# Reshaping a nanobody against an archaeal monooxygenase

The surface this nanobody covers is formed by a helix and a neighbouring strand of an antibiotic biosynthesis monooxygenase from Euryarchaeota. The helix offers aromatic side chains, while the strand is rich in charged ones. All structures and effects on binding described here come from computation, not from laboratory measurement.

Target sequence: MIREGVIFAFGYFTVNAGREEQFLEKWQQFAQWTLNHAKGARWMYIVRDNDDPRLFVAFGPWESQESIAEWRQSSKFRAAFAELSALCDRIEEGTMTEVNHVKR

Starting nanobody: QVQLQESGGGLVQAGGSLRLSCAASGRTFSLLQMGWFRQAPGKEREFVAAINLLSDVTYDADSVKGRFAISRDNAKNTVYLQMNSLKPEDTAVYYCAAARAYYPNPKPEDVDYWGQGTQVTVSS

Computed backbone of the complex, before any changes:
């Protein structure tokens, strides 16, 4: 269940053809580090586009915009981002705020 | 929106140096990459150098490796292009460029925002 006003971090990755498994291994290591060490990270998913197998979308909710900013300024983030970007043809990142949700 | 303001172009003799500046304003927090392209008369706009704004990794075109260096000012949304050992073939209009996505080999169509351009002329 997503609470109103929750902040999400998003990453869109177009991975080099043939390096998708290497990318996912590096992403998983960094994501686990994030959940263990970064203040405010709550959970993280990465999904693959059903039509373009090189396209991945990672996302997850954070406690605040400030906690995302601190994470992105960390030396670990910078090193991990450099490793991940070396495996990608394109990366897009951002944050989004929940504006509404519905549930059963 | 993002606006880019270049400065620092001019006339310089071969072997000389010049430093270009590009100040970004507006929604700059959305940018992932800034850099420079150049266009010589009768040629297409070509990539020169870029910096990844999240990792600070820099990337240079082969034609300028070892001579040009891109950097940024941590206190401001400004990037610099230090151009050393200038050659007449470096003569071009230099454009500041910014993008909301990272591209390891940027093309002009990958750029979201362009500056107005600044002329660099290298005399022999």
């Amino acid at each position: 269940m997503i609470r109103e006003g929750v902040i999400f971090a998003f990453g869109y990755f177009t991975v080099n053809a043939g390096r998708e498994e290497q990318f996912l291994e590096k992403w998983q290591q960094f994501a686990q580090w994030t959940l263990n060490h970064a203040k405010g990270a709550r959970w993280m998913y990465i999904v693959r586009d059903n039509d373009d197998p090189r396209l991945f979308v990672a996302f997850g909710p954070w406690e605040s915009q400030e906690s995302i900013a601190e994470w992105r300024q960390s030396s670990k983030f910078r090193a991990a981002f450099a490793e991940l970007s070396a495996l990608c043809d394109r990366i897009e990142e951002g944050t989004m705020t929940e504006v509404n949700h519905v549930k059963r | 929106q993002v606006q880019l303001q270049e400065s620092g172009g001019g006339l310089v003799q071969a072997g000389g140096s010049l430093r270009l500046s590009c100040a970004a304003s507006g929604r700059t927090f959305s940018l992932l990459q800034m850099g420079w392209f150049r266009q010589a008369p009768g040629k297409e706009r070509e990539f020169v150098a870029a910096i990844n704004l999240l990792s600070d990794v820099t990337y240079d075109a082969d034609s300028v490796k070892g001579r040009f260096a891109i950097s940024r000012d941590n206190a401001k949304n400004t990037v610099y292009l230090q151009m050393n050992s200038l050659k007449p073939e470096d003569t071009a209009v230099y454009y500041c460029a910014a993008a909301r996505a990272y591209y390891p080999n940027p093309k002009p169509e990958d750029v979201d925002y362009w500056g107005q351009g600044t002329q660099v002329t290298v005399s022999s």

Numbering runs sequentially along each chain, without an antibody scheme. At the start, the binder's CDR2 loop rests on the target's helix at Phe77 and Phe81, while CDR1 and CDR3 meet the strand from Asp89 to Glu93. Each trial makes one or more swaps in the best design so far, called the parent.

## Trial 1: L54Y

L54Y, in the binder's CDR2, is predicted to favor binding. Leu54 lies against the target's Phe77 and Phe81, and tyrosine keeps both partners, although the binder's Leu32 loses its packing with Glu93. A broad ring plausibly fits the two phenylalanines better than a branched aliphatic group does. This variant becomes the parent.

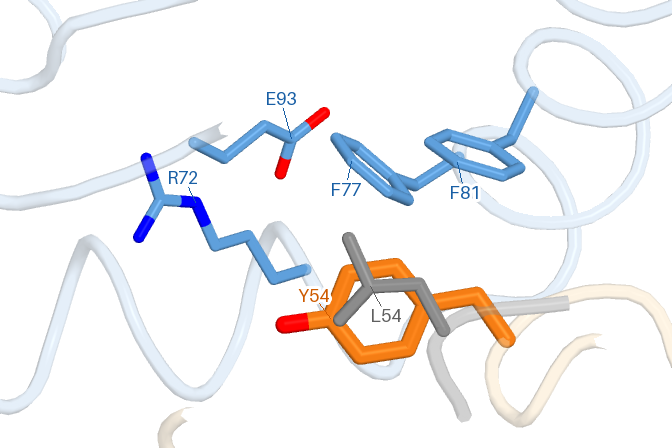
L54Y, with the old side chain in gray, the new one in orange, and target residues Arg72, Phe77, Phe81 and Glu93 in blue. Only one of the repeated predictions is pictured each time, with dashes for its possible hydrogen bonds; the discussion ignores those that don't recur across predictions.

## Trial 2: F29D

Compared with the parent, F29D gives far weaker predicted binding. Phe29, in CDR1, has no steady contact with the target, yet the aspartate variant cannot be placed with confidence. The contacts do not explain this, and the parent stays.

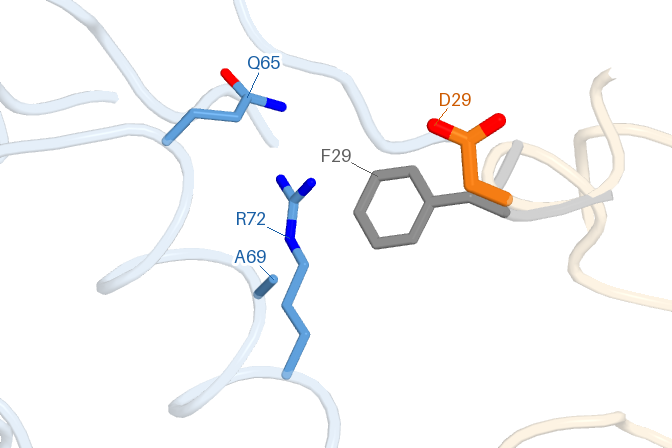
F29D laid onto the parent's pose, with target residues Gln65, Ala69 and Arg72.

## Trial 3: N52D

The predicted effect of N52D is that binding gets much weaker. Asn52, in CDR2, sits against the target's Phe81, and with aspartate no reliable pose emerges. The swap preserves shape but adds a negative charge, which may be costly in this particular parent. It is set aside.

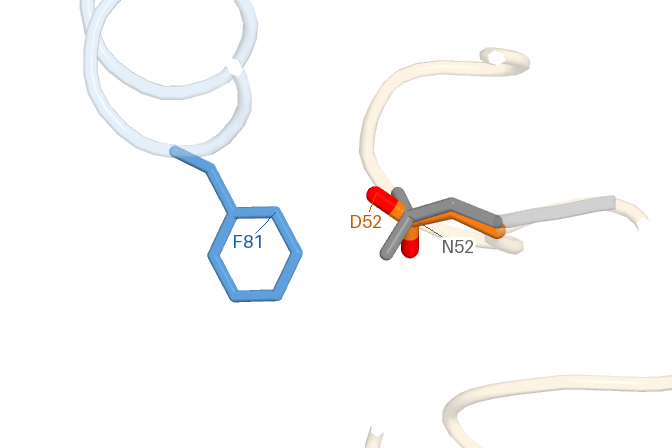
N52D with the target's Phe81.

## Trial 4: Y54Q

In CDR2, Y54Q disfavors binding in the model. Glutamine gives up the packing on the target's Phe77 and Phe81 and only brushes Arg72 and Glu93, while the binder's Leu32 regains Glu93. A flexible polar amide seems a poor substitute for a ring on this hydrophobic patch, so Tyr54 stays.

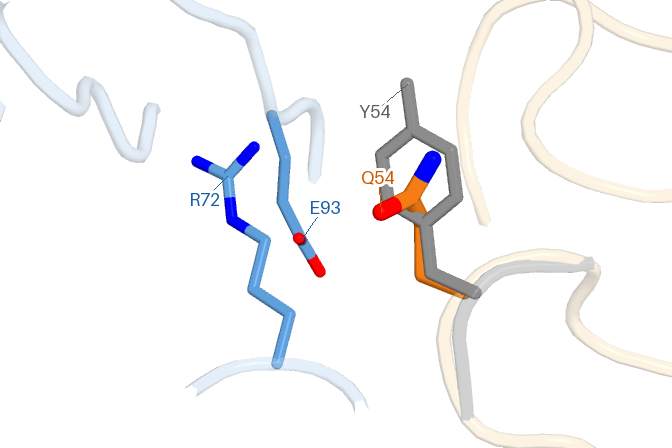
Y54Q, with the old binder laid onto the new pose, beside target residues Arg72 and Glu93.

## Trial 5: Y103D

Against the parent, Y103D is computed to bind far more weakly. Tyr103, in CDR3, both lies along the target's Arg90 and hydrogen-bonds to it. Aspartate might seem a natural partner for arginine, but the variant has no dependable pose. Opposite charge apparently cannot replace the ring's reach and surface, and tyrosine is kept.

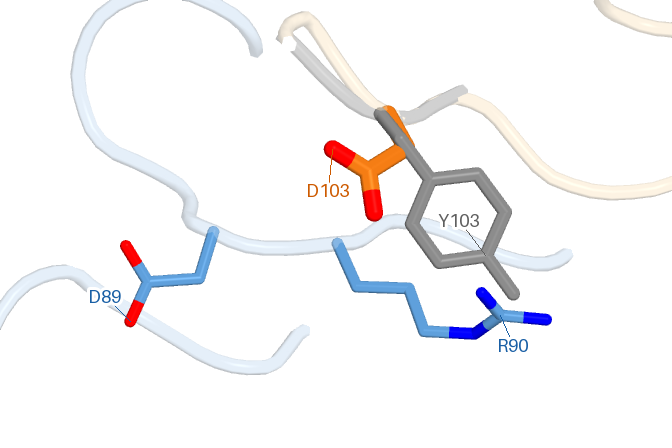
Y103D with target residues Asp89 and Arg90.

## Trial 6: Y103N

Y103N is expected to weaken binding. Asparagine is neutral and can form hydrogen bonds, but it is much shorter than the tyrosine that engages the target's Arg90. The pose is again uncertain, suggesting that aspartate's charge is not the only difficulty. The parent is unchanged.

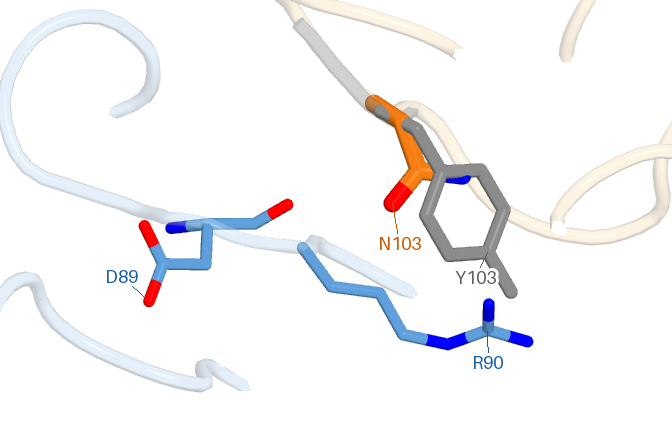
Y103N with target residues Asp89 and Arg90.

## Trial 7: Y102W and P104T

Together, Y102W and P104T in CDR3 are predicted to disfavor binding. In the parent, Tyr102 contacts the target's Ser85 and Ile91 and pairs its backbone with Ile91, while Pro104 rests on Asp89. The variant yields no trustworthy pose. Either the larger ring or the loss of proline's rigidity could be responsible, and neither swap is kept.

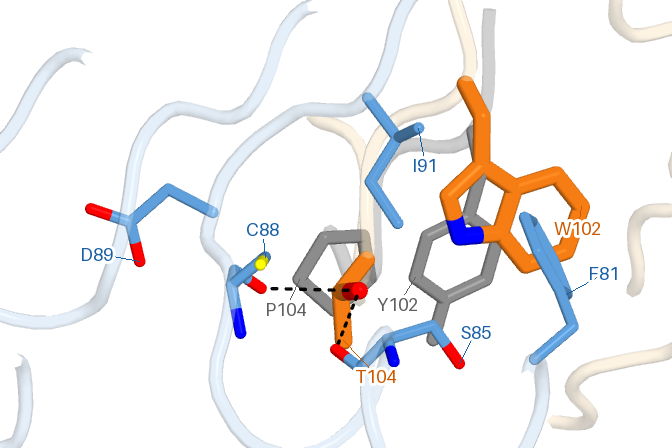
Y102W and P104T with target residues Phe81, Ser85, Cys88, Asp89 and Ile91.

## Trial 8: Y103Q

Relative to the parent, Y103Q shows weaker modelled binding. Glutamine reaches farther than asparagine, but again no clear pose forms. Tyrosine's flat face, well suited to lying against an arginine such as the target's Arg90, probably matters alongside its hydrogen bond. Tyr103 stays.

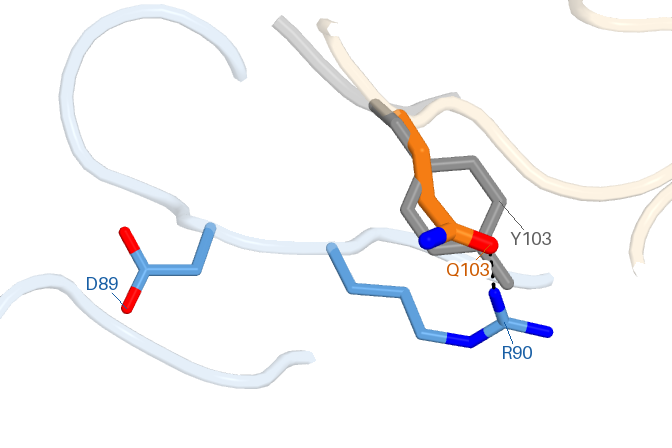
Y103Q with target residues Asp89 and Arg90.

## Trial 9: P104K

The expected effect of P104K is that binding gets stronger. Lysine keeps proline's packing on the target's Asp89, adds a backbone-to-backbone hydrogen bond with it, and hydrogen-bonds to Asn16. The binder's Tyr102 also gains contact with Arg90 and a hydrogen bond to the Ser85 backbone.

Proline has no backbone NH to donate, so replacing it may let CDR3 pair more fully with the target's strand. The swap is carried forward.

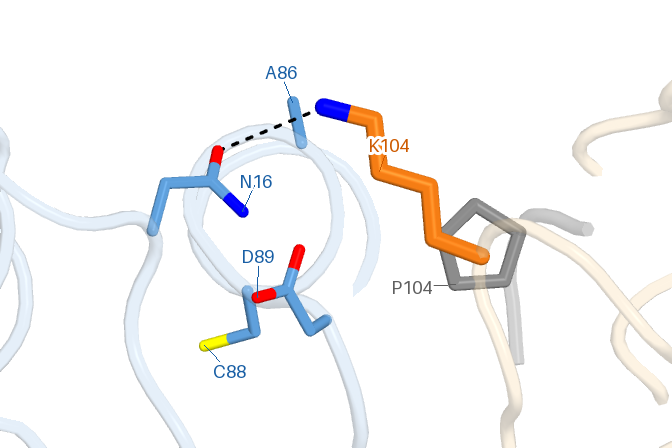
P104K with target residues Asn16, Ala86, Cys88 and Asp89.

## Trial 10: L32I

L32I, in CDR1, favors binding in the prediction. In this parent, Leu32 only grazes the target's Phe81, Ile91, Glu92 and Glu93, whereas isoleucine settles against Glu92 and Glu93. The two residues are isomers, so the gain probably comes from shape, with the branch nearer the backbone fitting the glutamates' carbon stems. Ile32 joins the parent.

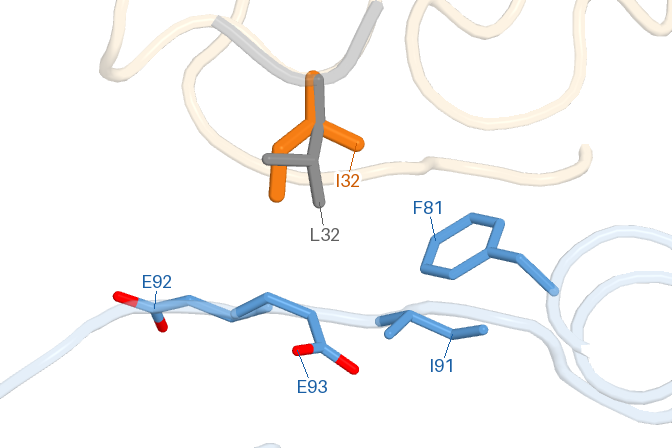
L32I with target residues Phe81, Ile91, Glu92 and Glu93.

## Trial 11: S55Y

Set against the parent, S55Y has much weaker predicted binding. Ser55, in CDR2, fits against the target's Phe81 and Ala82, but tyrosine keeps only Phe81. The binder's Ile32 and Tyr54 also lose Glu93, which suggests that the bulky ring shifts the surrounding interface. Serine is retained.

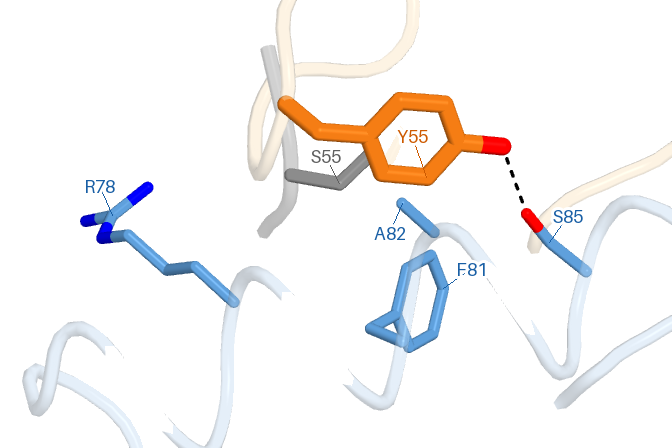
S55Y with target residues Arg78, Phe81, Ala82 and Ser85.

## Trial 12: N52D and D110N

Combining N52D with D110N is expected to strengthen binding. In CDR2, position 52 trades packing on the target's Phe81 for a glancing contact with Ser85. Position 110, in CDR3, has no steady contact before or after, while the binder's Ala101 gains packing on Arg90.

N52D alone fares badly in Trial 3, but here the parent differs and D110N cancels the added charge. The contacts do not explain the reversal, and neither swap can take sole credit. Both are carried forward.

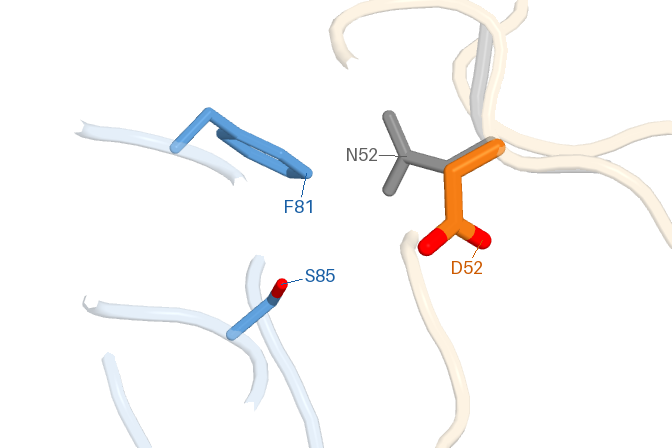
N52D with target residues Phe81 and Ser85.

## Trial 13: Y102E and Y103L

Y102E with Y103L, in CDR3, strongly disfavors binding in the model. The parent's Tyr102 contacts the target's Phe81, Ser85, Cys88, Arg90 and Ile91, hydrogen-bonding to the backbones of Ser85 and Ile91, while Tyr103 holds Arg90. Without the two rings, the binder has no reliable placement. Glutamate brings charge to a partly hydrophobic site and leucine lacks a hydrogen-bonding side chain, but their effects cannot be separated. Both tyrosines stay.

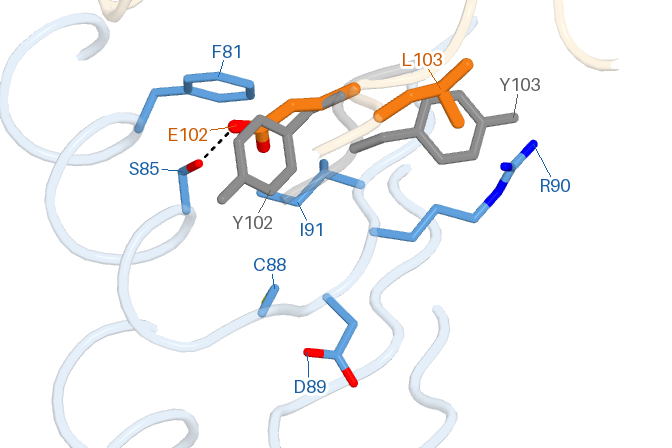
Y102E and Y103L with target residues Phe81, Ser85, Cys88, Asp89, Arg90 and Ile91.

## Trial 14: N105D

Compared with the parent, N105D gives about the same predicted binding. Neither side chain at this CDR3 position touches the target steadily. The neighbouring Lys104 gains a salt bridge with the target's Asp89, but this brings no clear advantage, and the parent stays.

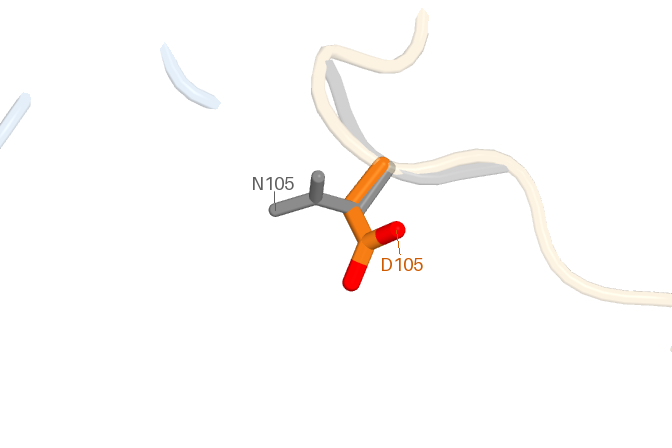
N105D, with no target residue close enough to draw.

## Trial 15: F29D and A99L

The computed effect of F29D together with A99L is that binding gets stronger. Neither position 29 in CDR1 nor position 99 in CDR3 contacts the target steadily, before or after, and the binder's Ala101 loses its packing on Arg90. The contacts therefore do not account for the gain.

An indirect effect on loop shape is possible. Since F29D alone fares badly in an earlier parent and A99L is untested alone, the credit belongs to the pair, which is carried forward.

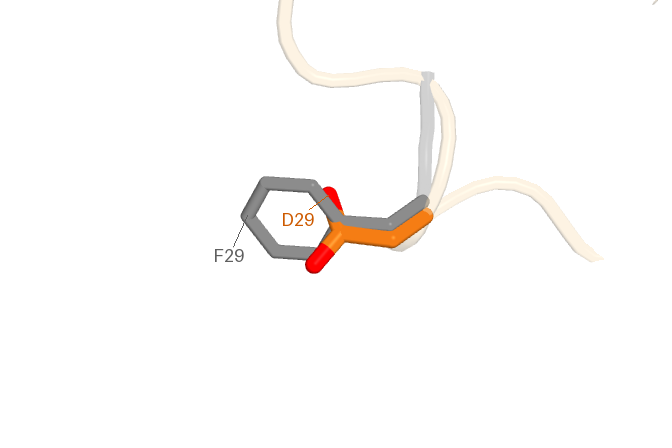
F29D, with no target residue close enough to draw.

## Trial 16: V57Y

V57Y, in CDR2, is computed to disfavor binding. Val57 just reaches the target's Ala82, while tyrosine finds no steady partner. The target's Arg78 gains a hydrogen bond with the binder's Tyr54 backbone, but loses one with the Ser55 backbone, along with its packing against Asp56. The ring seems to disturb the loop without contributing a contact itself, so valine stays.

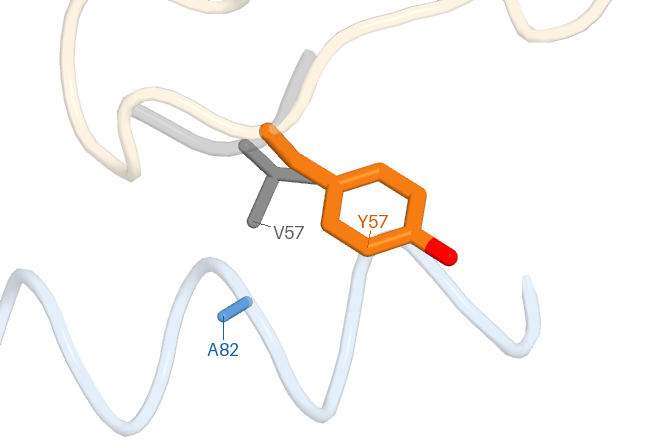
V57Y with the target's Ala82.

## Trial 17: Y103S

Against the parent, Y103S is predicted to bind far more weakly. Serine only skims the target's Asp89 and Arg90, losing tyrosine's packing and hydrogen bond. The binder's Ser55 and Asp56 also lose contacts with Arg78. A hydroxyl apparently achieves little here without the ring that positions it, and the parent is retained.

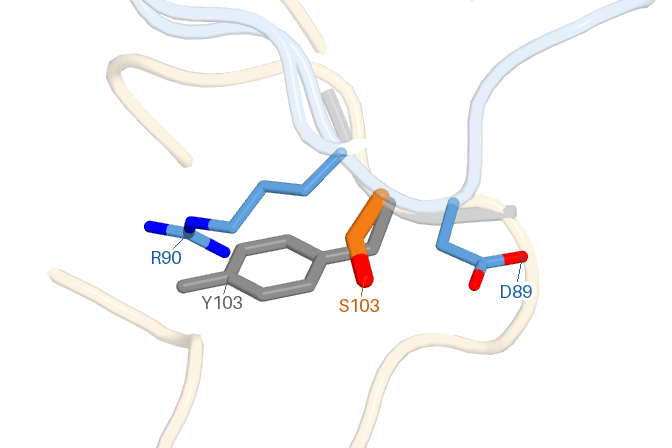
Y103S with target residues Asp89 and Arg90.

## What this target wants from a binder

The best design comes from Trial 15 and carries F29D, L32I, N52D, L54Y, A99L, P104K and D110N. Its predicted binding is far better than the starting nanobody's, and its interface is modelled with confidence.

Final nanobody: QVQLQESGGGLVQAGGSLRLSCAASGRTDSLIQMGWFRQAPGKEREFVAAIDLYSDVTYDADSVKGRFAISRDNAKNTVYLQMNSLKPEDTAVYYCAALRAYYKNPKPENVDYWGQGTQVTVSS

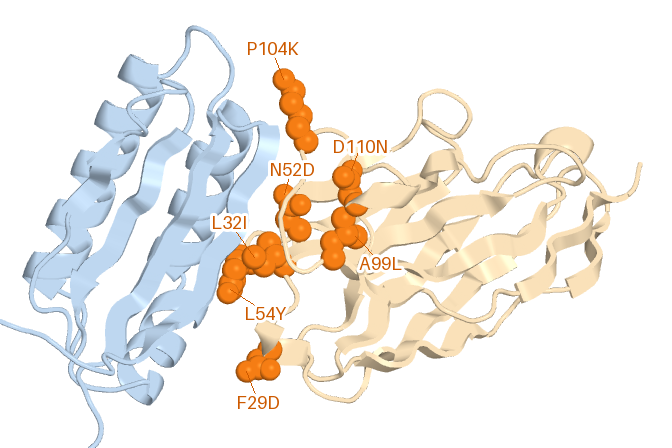
The final complex, with the target in pale blue, the binder in pale orange, and side chains that differ from the start as orange spheres.

Along the target's strand, the predictions favor two tyrosines in CDR3. Tyr102 spans helix and strand and pairs its backbone with the target's Ile91, although it is never varied alone. Tyr103 supplies both a ring and a hydrogen bond for Arg90. Lysine is preferred to proline at binder position 104, where the backbone bonds to the target's Asp89, and isoleucine to leucine at position 32, against Glu92 and Glu93.

On the helix, the predictions favor an aromatic residue at binder position 54, covering the target's Phe77 and Phe81 and reaching Arg72 and Glu93. A small Ser55 fits against Ala82, and its backbone bonds to Arg78, which also forms a salt bridge with the binder's Asp56.

They argue against smaller polar or acidic replacements at binder position 103, glutamine at 54, and bulky tyrosines at 55 or 57. Aspartates at 29 and 52 are favored only in later parents and with companion swaps, so neither should be transferred on its own.